An antibody Fv against a small phage T4 protein

The target is the uncharacterized 12.4 kDa protein from the nrdA-td intergenic region of Enterobacteria phage T4. The site is mostly loops, with a few helical residues.

Target sequence: MTNYSSVGRLCRVVNKYKSDFDVNIHRGTFWGNYVGKDAGSREAAIELFKKDFIRRIKSGEITKAHLEPLRGMRLGCTCKPKPCHGDIIAHIVNRLFKDDFQVEDLCN

Starting Fv: VH: QVQLQQSGPRLVRPSQTLSLTCAISGDSITNFNYSWSWIRQSPSRGLEWLGRTLYIAKFINDYAVSVKSRITVNPDTSRNQFTLQLNSVTPEDTALYYCARLDEKKLAFDIWGQGTLVTVSS VL: QSALTQPASVSGSPGQSITISCTGTSSDVLDDGHLSWYQQHPDKAPKVLLYEGSKRPSGVSSRFSGSKSGNTASLTISGLQAEDQADYHCSSILKEYFRVFGGGTKLTVL

This is the structural model for those sequences.
Amino acid sequence: MTNYSSVGRLCRVVNKYKSDFDVNIHRGTFWGNYVGKDAGSREAAIELFKKDFIRRIKSGEITKAHLEPLRGMRLGCTCKPKPCHGDIIAHIVNRLFKDDFQVEDLCN
Amino acid sequence: QVQLQQSGPRLVRPSQTLSLTCAISGDSITNFNYSWSWIRQSPSRGLEWLGRTLYIAKFINDYAVSVKSRITVNPDTSRNQFTLQLNSVTPEDTALYYCARLDEKKLAFDIWGQGTLVTVSS
Amino acid sequence: QSALTQPASVSGSPGQSITISCTGTSSDVLDDGHLSWYQQHPDKAPKVLLYEGSKRPSGVSSRFSGSKSGNTASLTISGLQAEDQADYHCSSILKEYFRVFGGGTKLTVL
Repeated sequence: MTNYSSVGRLCRVVNKYKSDFDVNIHRGTFWGNYVGKDAGSREAAIELFKKDFIRRIKSGEITKAHLEPLRGMRLGCTCKPKPCHGDIIAHIVNRLFKDDFQVEDLCN
Repeated sequence: QVQLQQSGPRLVRPSQTLSLTCAISGDSITNFNYSWSWIRQSPSRGLEWLGRTLYIAKFINDYAVSVKSRITVNPDTSRNQFTLQLNSVTPEDTALYYCARLDEKKLAFDIWGQGTLVTVSS
Repeated sequence: QSALTQPASVSGSPGQSITISCTGTSSDVLDDGHLSWYQQHPDKAPKVLLYEGSKRPSGVSSRFSGSKSGNTASLTISGLQAEDQADYHCSSILKEYFRVFGGGTKLTVL
């Protein structure tokens, strides 16, 4: 359960060496990017993660209940300001918990 | 102050099940900022991570490949504890067994139980 | 074999600085994000000294410092004291979230 009650606070990624953060998403946690580990570029690693993450949500392997604790949270990575897989997590969390968005609305 | 208190038998016969309990005080086993591991230590293998349980909406268990076929970690929210069961033990499972809390933000084991020396012999 | 290799023993005299190495099979194994160091006195549980390669938890002396170069991480103990005599372990993640430990280094203070 998130404790954040601030209006407009979104799940977002921060650099954990430069900012306070709430949830570590580095390799070694449940949120790590394991499918993209040996990808040839940062962009390829993020794309592999995105496809796998959406697949796991649509299959029920990752449920809205698993994602709810991330609402409004600062996801800590070592990548920012560069893009990272945390951007995918944050985007999907922010989408899934809008009033009119459902899991079925995620692109295959 | 968070503490991990271990209990369980110190002698187990070959082919039987090793069972140990780790009781948590000062924090909840469902606190998703932490995960709860079993780690063992022997002169020949050093420290060896065996497995963990992690609560994110439900308990997620993961085990080291070397023991995956024989190990179960059982969380118990009502008693705020987690157990290790290691089936079909052999003398190679003789070791000092620790439970430990992993801080999921720092990725380090910041609280350890006192240790239980388990001997597997006839 | 372990993915992390440490020397079996090191020694030093009071007041000196000593370094304990931890060599991984690759630089990915020694990523700062999941590298930690533990001190273990005889008959005691390990105690975390450093996390994220070089950060000290509250209560850990600034005499303990960490660094990394290539595939080798180092724990440095400055101003060596008698109570520093202990075993020292490095730990990291080999694959996904599987924790691995180095073989441990016994530090003797002469």

Numbering runs sequentially along each chain, not by an antibody scheme. Every structure and outcome here is computed, with no measurement behind it.

At the start, the heavy-chain CDR-H2 lies against target Phe30 and His66, while CDR-H3 reaches Phe21, Asn24 and Gly28. The light-chain loops meet target Lys16, Tyr17, His26 through Gly28, and Tyr34. This design is the first baseline.

Per the model, light-chain G33H with K55V probably raises affinity slightly. Gly33 in CDR-L1 only grazes the target, whereas histidine hydrogen-bonds to target Tyr17 and rests against Tyr17, His26 and Thr78. In CDR-L2, valine gives up the lysine's contact with Tyr17. The histidine ring plausibly fills space that glycine leaves empty, though this variant cannot separate the changes. Both enter the baseline.

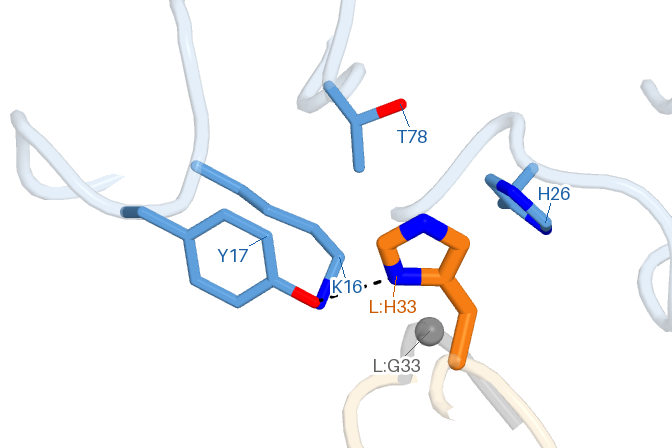
Light-chain G33H, with the old side chain gray, the new one orange, and target Lys16, Tyr17, His26 and Thr78 blue. Dashes in these pictures mark polar contacts in a single prediction; the description keeps to bonds found in a majority of the models.

After heavy-chain K58T with light-chain H34Y and R99Q, the modelled interface is plausibly less stable. The new CDR-L1 tyrosine hydrogen-bonds to target Arg27, which the histidine only brushes, but the shorter threonine in CDR-H2 largely loses target His66. Neither residue at light-chain 99 keeps a steady contact. Light-chain His33 also loses its bond to Tyr17, so the losses may outweigh the gain. The baseline stands.

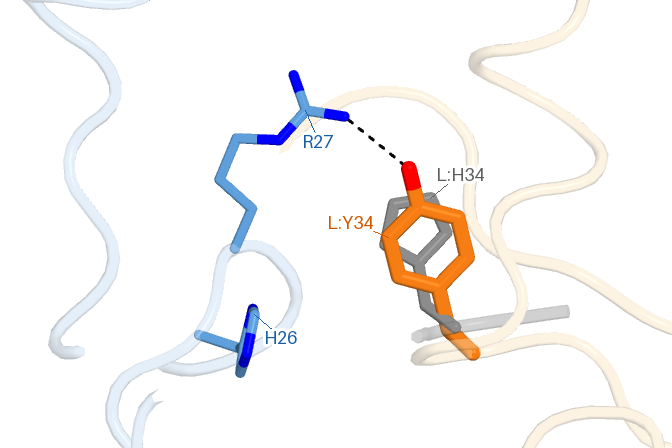
Light-chain H34Y beside target His26 and Arg27.

The light-chain pair H33G and I93V is predicted to underperform the baseline slightly. Glycine surrenders the hydrogen bond to target Tyr17 and most of the surrounding packing, while valine in CDR-L3 still sits against target Gly28. The contacts point toward position 33, without proving it.

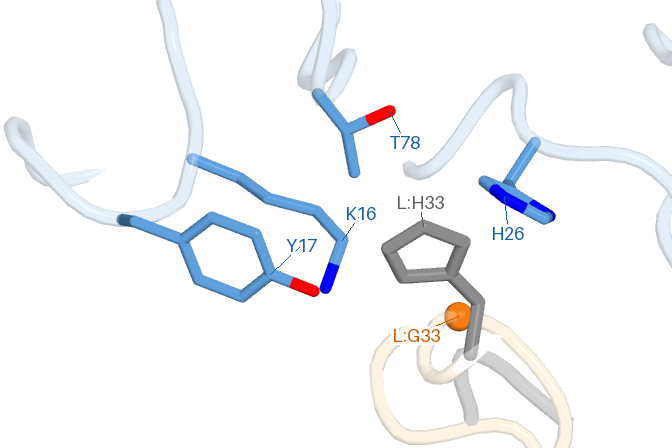
Light-chain H33G near target Lys16, Tyr17, His26 and Thr78.

If light-chain H33G is introduced alone, binding is expected to weaken slightly. The hold on target Tyr17, His26 and Thr78 fades, and a recovered bond from light-chain Asp31 to His26 apparently does not make up for it. This isolates a modest contribution from the histidine, which stays.

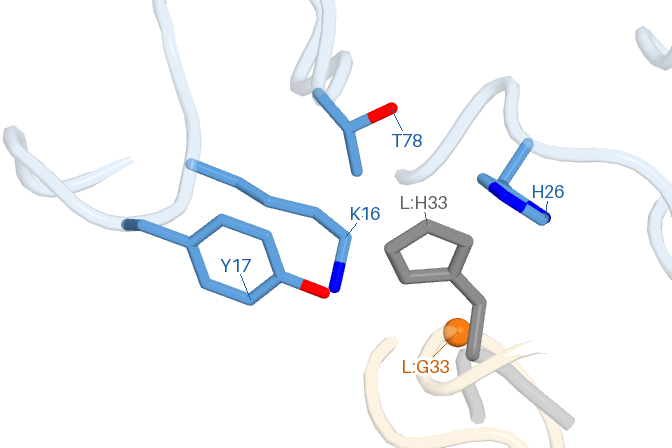
Light-chain H33G with target Lys16, Tyr17, His26 and Thr78.

With light-chain E96M, predicted binding stays about where it was. Glutamate and methionine both lean on target Tyr34 from CDR-L3, suggesting that this contact needs no carboxylate. Elsewhere, light-chain Asp28 gains a salt bridge to target Arg27 while His33 lets go of target Tyr17. The change is not kept.

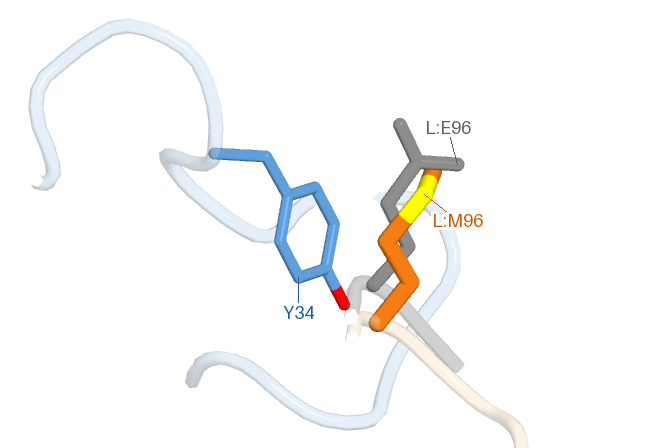
Light-chain E96M beside target Tyr34.

Heavy-chain K105N with light-chain I93L yields a far looser predicted binder. Lys105 in CDR-H3 lies against target Phe21 and hydrogen-bonds to its backbone. The shorter, neutral asparagine still touches Phe21 but bonds to the backbone of Asp22 and Asn24 instead. Leucine keeps target Gly28 and adds Arg27, while light-chain His33 loses Tyr17. The lysine's reach and charge, or the isoleucine's shape, may matter, but the contacts do not explain so large a drop.

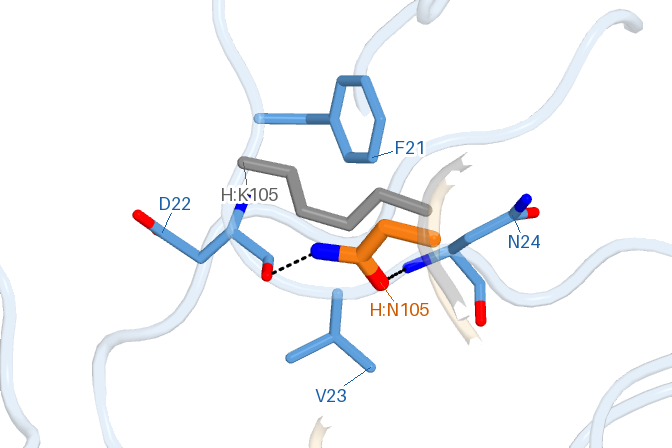
Heavy-chain K105N with target Phe21, Asp22, Val23 and Asn24.

By the model's estimate, heavy-chain I56L with light-chain H33Q and I93H probably lowers affinity. Ile56 in CDR-H2 nestles among target Phe30, Trp31 and His66, whereas leucine packs only against Phe30 and makes a backbone bond to His66. Gln33 trades target Tyr17 for hydrogen bonds to Lys16, His26 and Thr78, and His93 still covers target Gly28. A poorer fit against the aromatic patch is one possible cause, but no change is isolated, and none is kept.

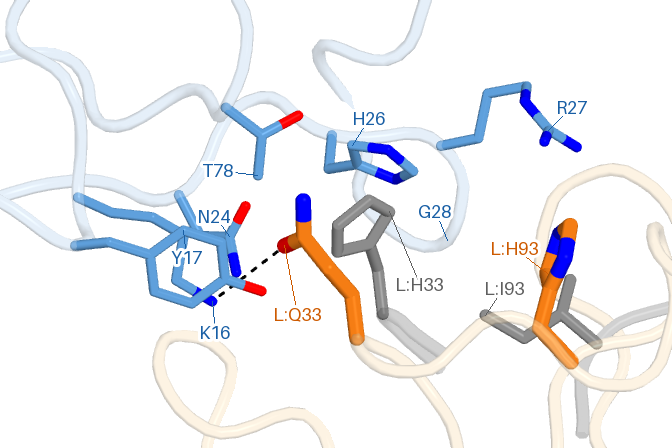
Light-chain H33Q and I93H among target Lys16, Tyr17, His26, Gly28 and Thr78.

After light-chain E96V, the computed interface is plausibly as stable as before. Valine contacts target Tyr34 as glutamate does, so even a short, branched side chain seems to serve. The baseline retains glutamate.

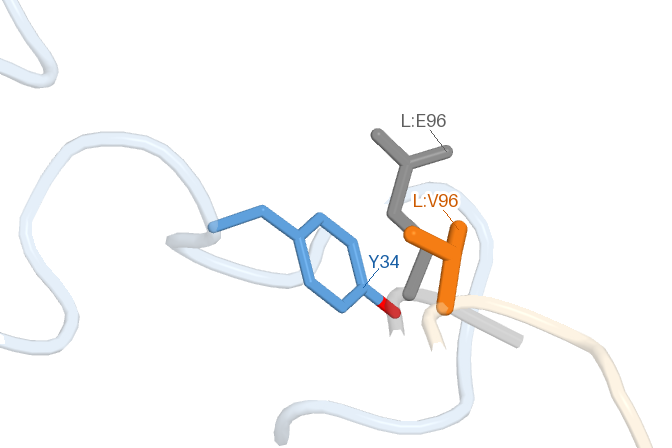
Light-chain E96V beside target Tyr34.

Light-chain H33N is predicted to roughly match the baseline. Asparagine hydrogen-bonds to target Lys16, Tyr17 and His26 and stays packed against His26, but loses the ring's packing with Tyr17 and Thr78. The added polar bonds may offset the smaller surface. Histidine remains.

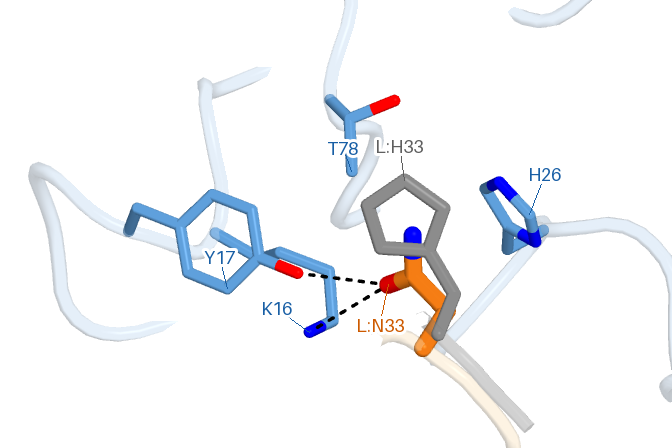
Light-chain H33N near target Lys16, Tyr17, His26 and Thr78.

If light-chain H33E goes in instead, binding is expected to weaken slightly. Glutamate forms a salt bridge with target Lys16 and hydrogen-bonds to Tyr17 and Asn24, but leaves Thr78. Heavy-chain contacts with target Val23, Asn24 and Gly28 also drop out. Those losses, or the cost of stripping water from a carboxylate, may exceed what the salt bridge returns.

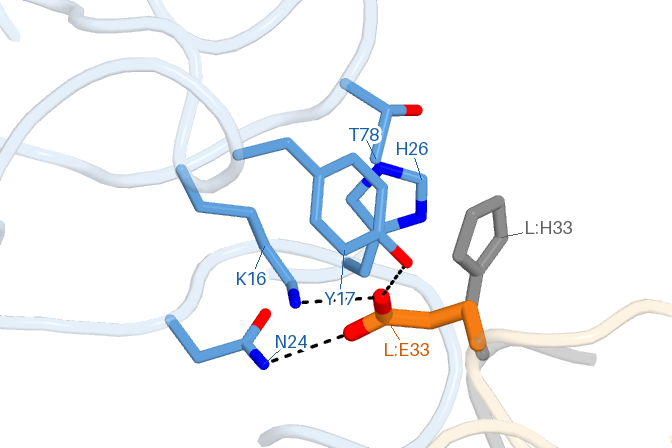
Light-chain H33E with target Lys16, Tyr17, Asn24, His26 and Thr78.

As for light-chain I93S, predicted binding gets worse. Isoleucine covers target Gly28, which serine scarcely reaches, and light-chain His33 loses Tyr17 as well. Glycine leaves its backbone exposed, so a bulkier partner is probably needed to close the gap. Isoleucine stays.

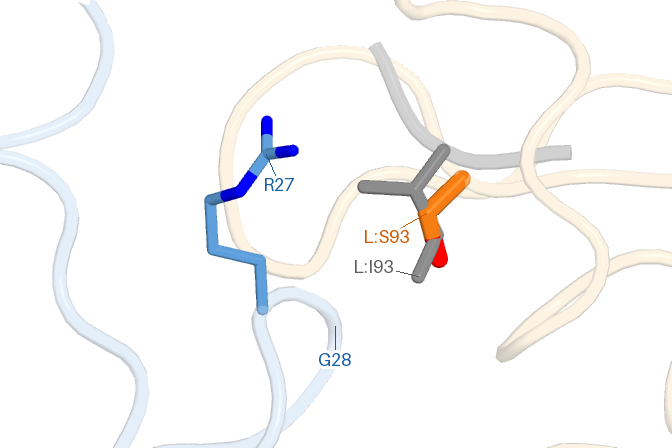
Light-chain I93S beside target Arg27 and Gly28.

Light-chain E96K yields a slightly tighter predicted binder. Lysine rests against target Tyr34 just as glutamate does, and nothing else shifts, so the contacts leave the gain unexplained. Since neutral methionine and valine make little difference, a longer-range effect of the positive charge is possible. Lys96 joins the baseline.

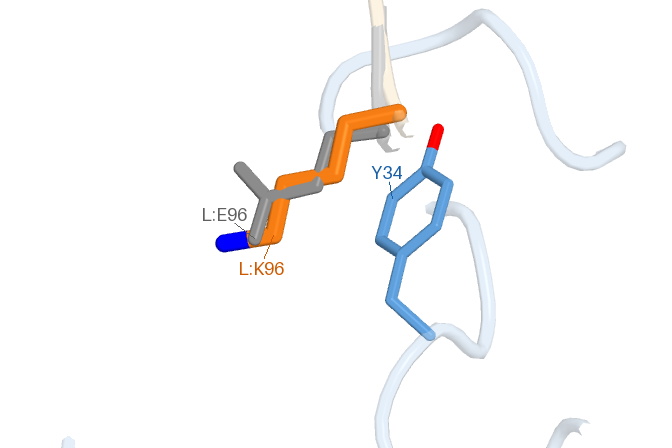
Light-chain E96K beside target Tyr34.

Per the model, light-chain H33D with K96D probably lowers affinity. In this comparison His33 packs only against target His26, while aspartate hydrogen-bonds to Tyr17, His26 and Thr78. Asp96 abandons the lysine's contact with target Tyr34 for a salt bridge with Lys37. As with H33E, added acid brings new polar contacts while heavy-chain contacts with Asn24 and Gly28 are lost, and desolvation may again be costly. The two effects cannot be separated, and neither change is kept.

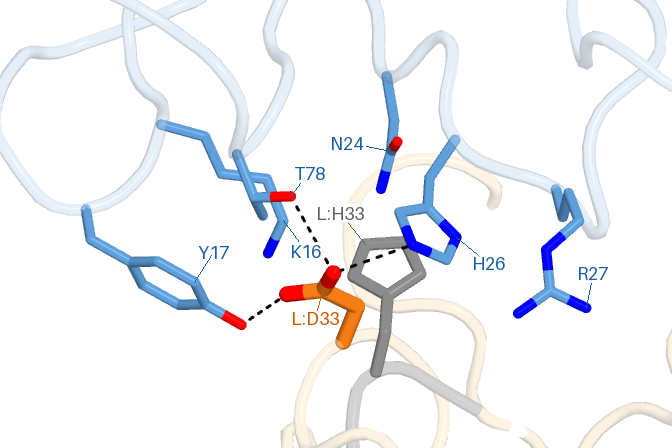
Light-chain H33D among target Lys16, Tyr17, His26 and Thr78.

Heavy-chain F32R and L54Q with light-chain H34T are predicted to outperform the baseline. In CDR-H1, arginine keeps the phenylalanine's contact with target Pro69 but loses Val23. Gln54 in CDR-H2 gives up a glancing contact with target Phe30, and Thr34, like the histidine, only skims target His26 and Arg27. Light-chain Asp28 and Ile93 gain contacts with Arg27, so the benefit may come indirectly from loops settling differently. No single change can be credited, and all three are kept.

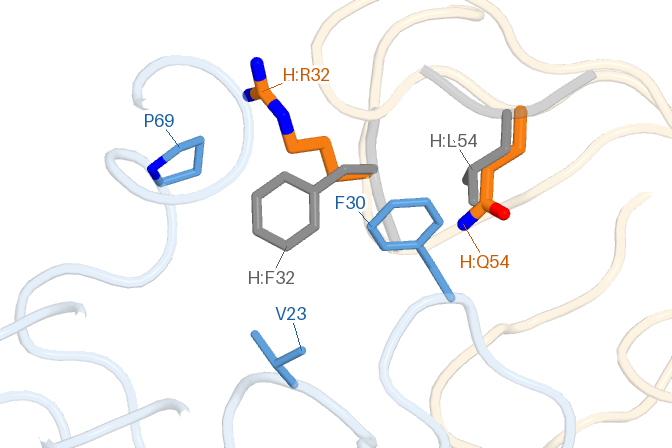
Heavy-chain F32R and L54Q with target Val23, Phe30 and Pro69.

This variant is the best overall, predicted to bind far better than the start and with a confidently modelled interface. It carries heavy-chain F32R and L54Q and light-chain G33H, H34T, K55V and E96K.

Final Fv: VH: QVQLQQSGPRLVRPSQTLSLTCAISGDSITNRNYSWSWIRQSPSRGLEWLGRTQYIAKFINDYAVSVKSRITVNPDTSRNQFTLQLNSVTPEDTALYYCARLDEKKLAFDIWGQGTLVTVSS VL: QSALTQPASVSGSPGQSITISCTGTSSDVLDDHTLSWYQQHPDKAPKVLLYEGSVRPSGVSSRFSGSKSGNTASLTISGLQAEDQADYHCSSILKKYFRVFGGGTKLTVL

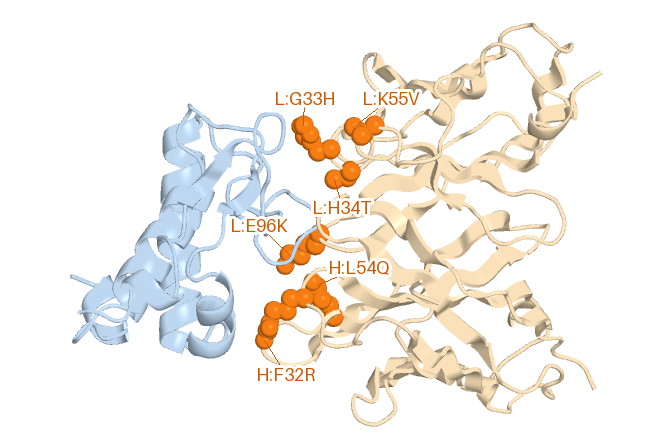
The final complex, with the target pale blue, the binder pale orange, and side chains that differ from the start as orange spheres.

For this target, the predictions favor a polar, largely neutral residue at light-chain 33, histidine or asparagine, against target Tyr17 and His26. They favor the bulk of isoleucine at light-chain 93 over target Gly28. Light-chain 96 accepts varied side chains against target Tyr34, with lysine slightly ahead. On the less direct evidence of combined changes, they favor keeping heavy-chain Ile56 against target Phe30 and His66 and heavy-chain Lys105 at target Phe21, and adopting heavy-chain Arg32 and Gln54 with light-chain Thr34 as a set. They argue against glycine or an acid at light-chain 33, against serine at light-chain 93, and against assuming that an extra hydrogen bond or salt bridge improves the whole interface.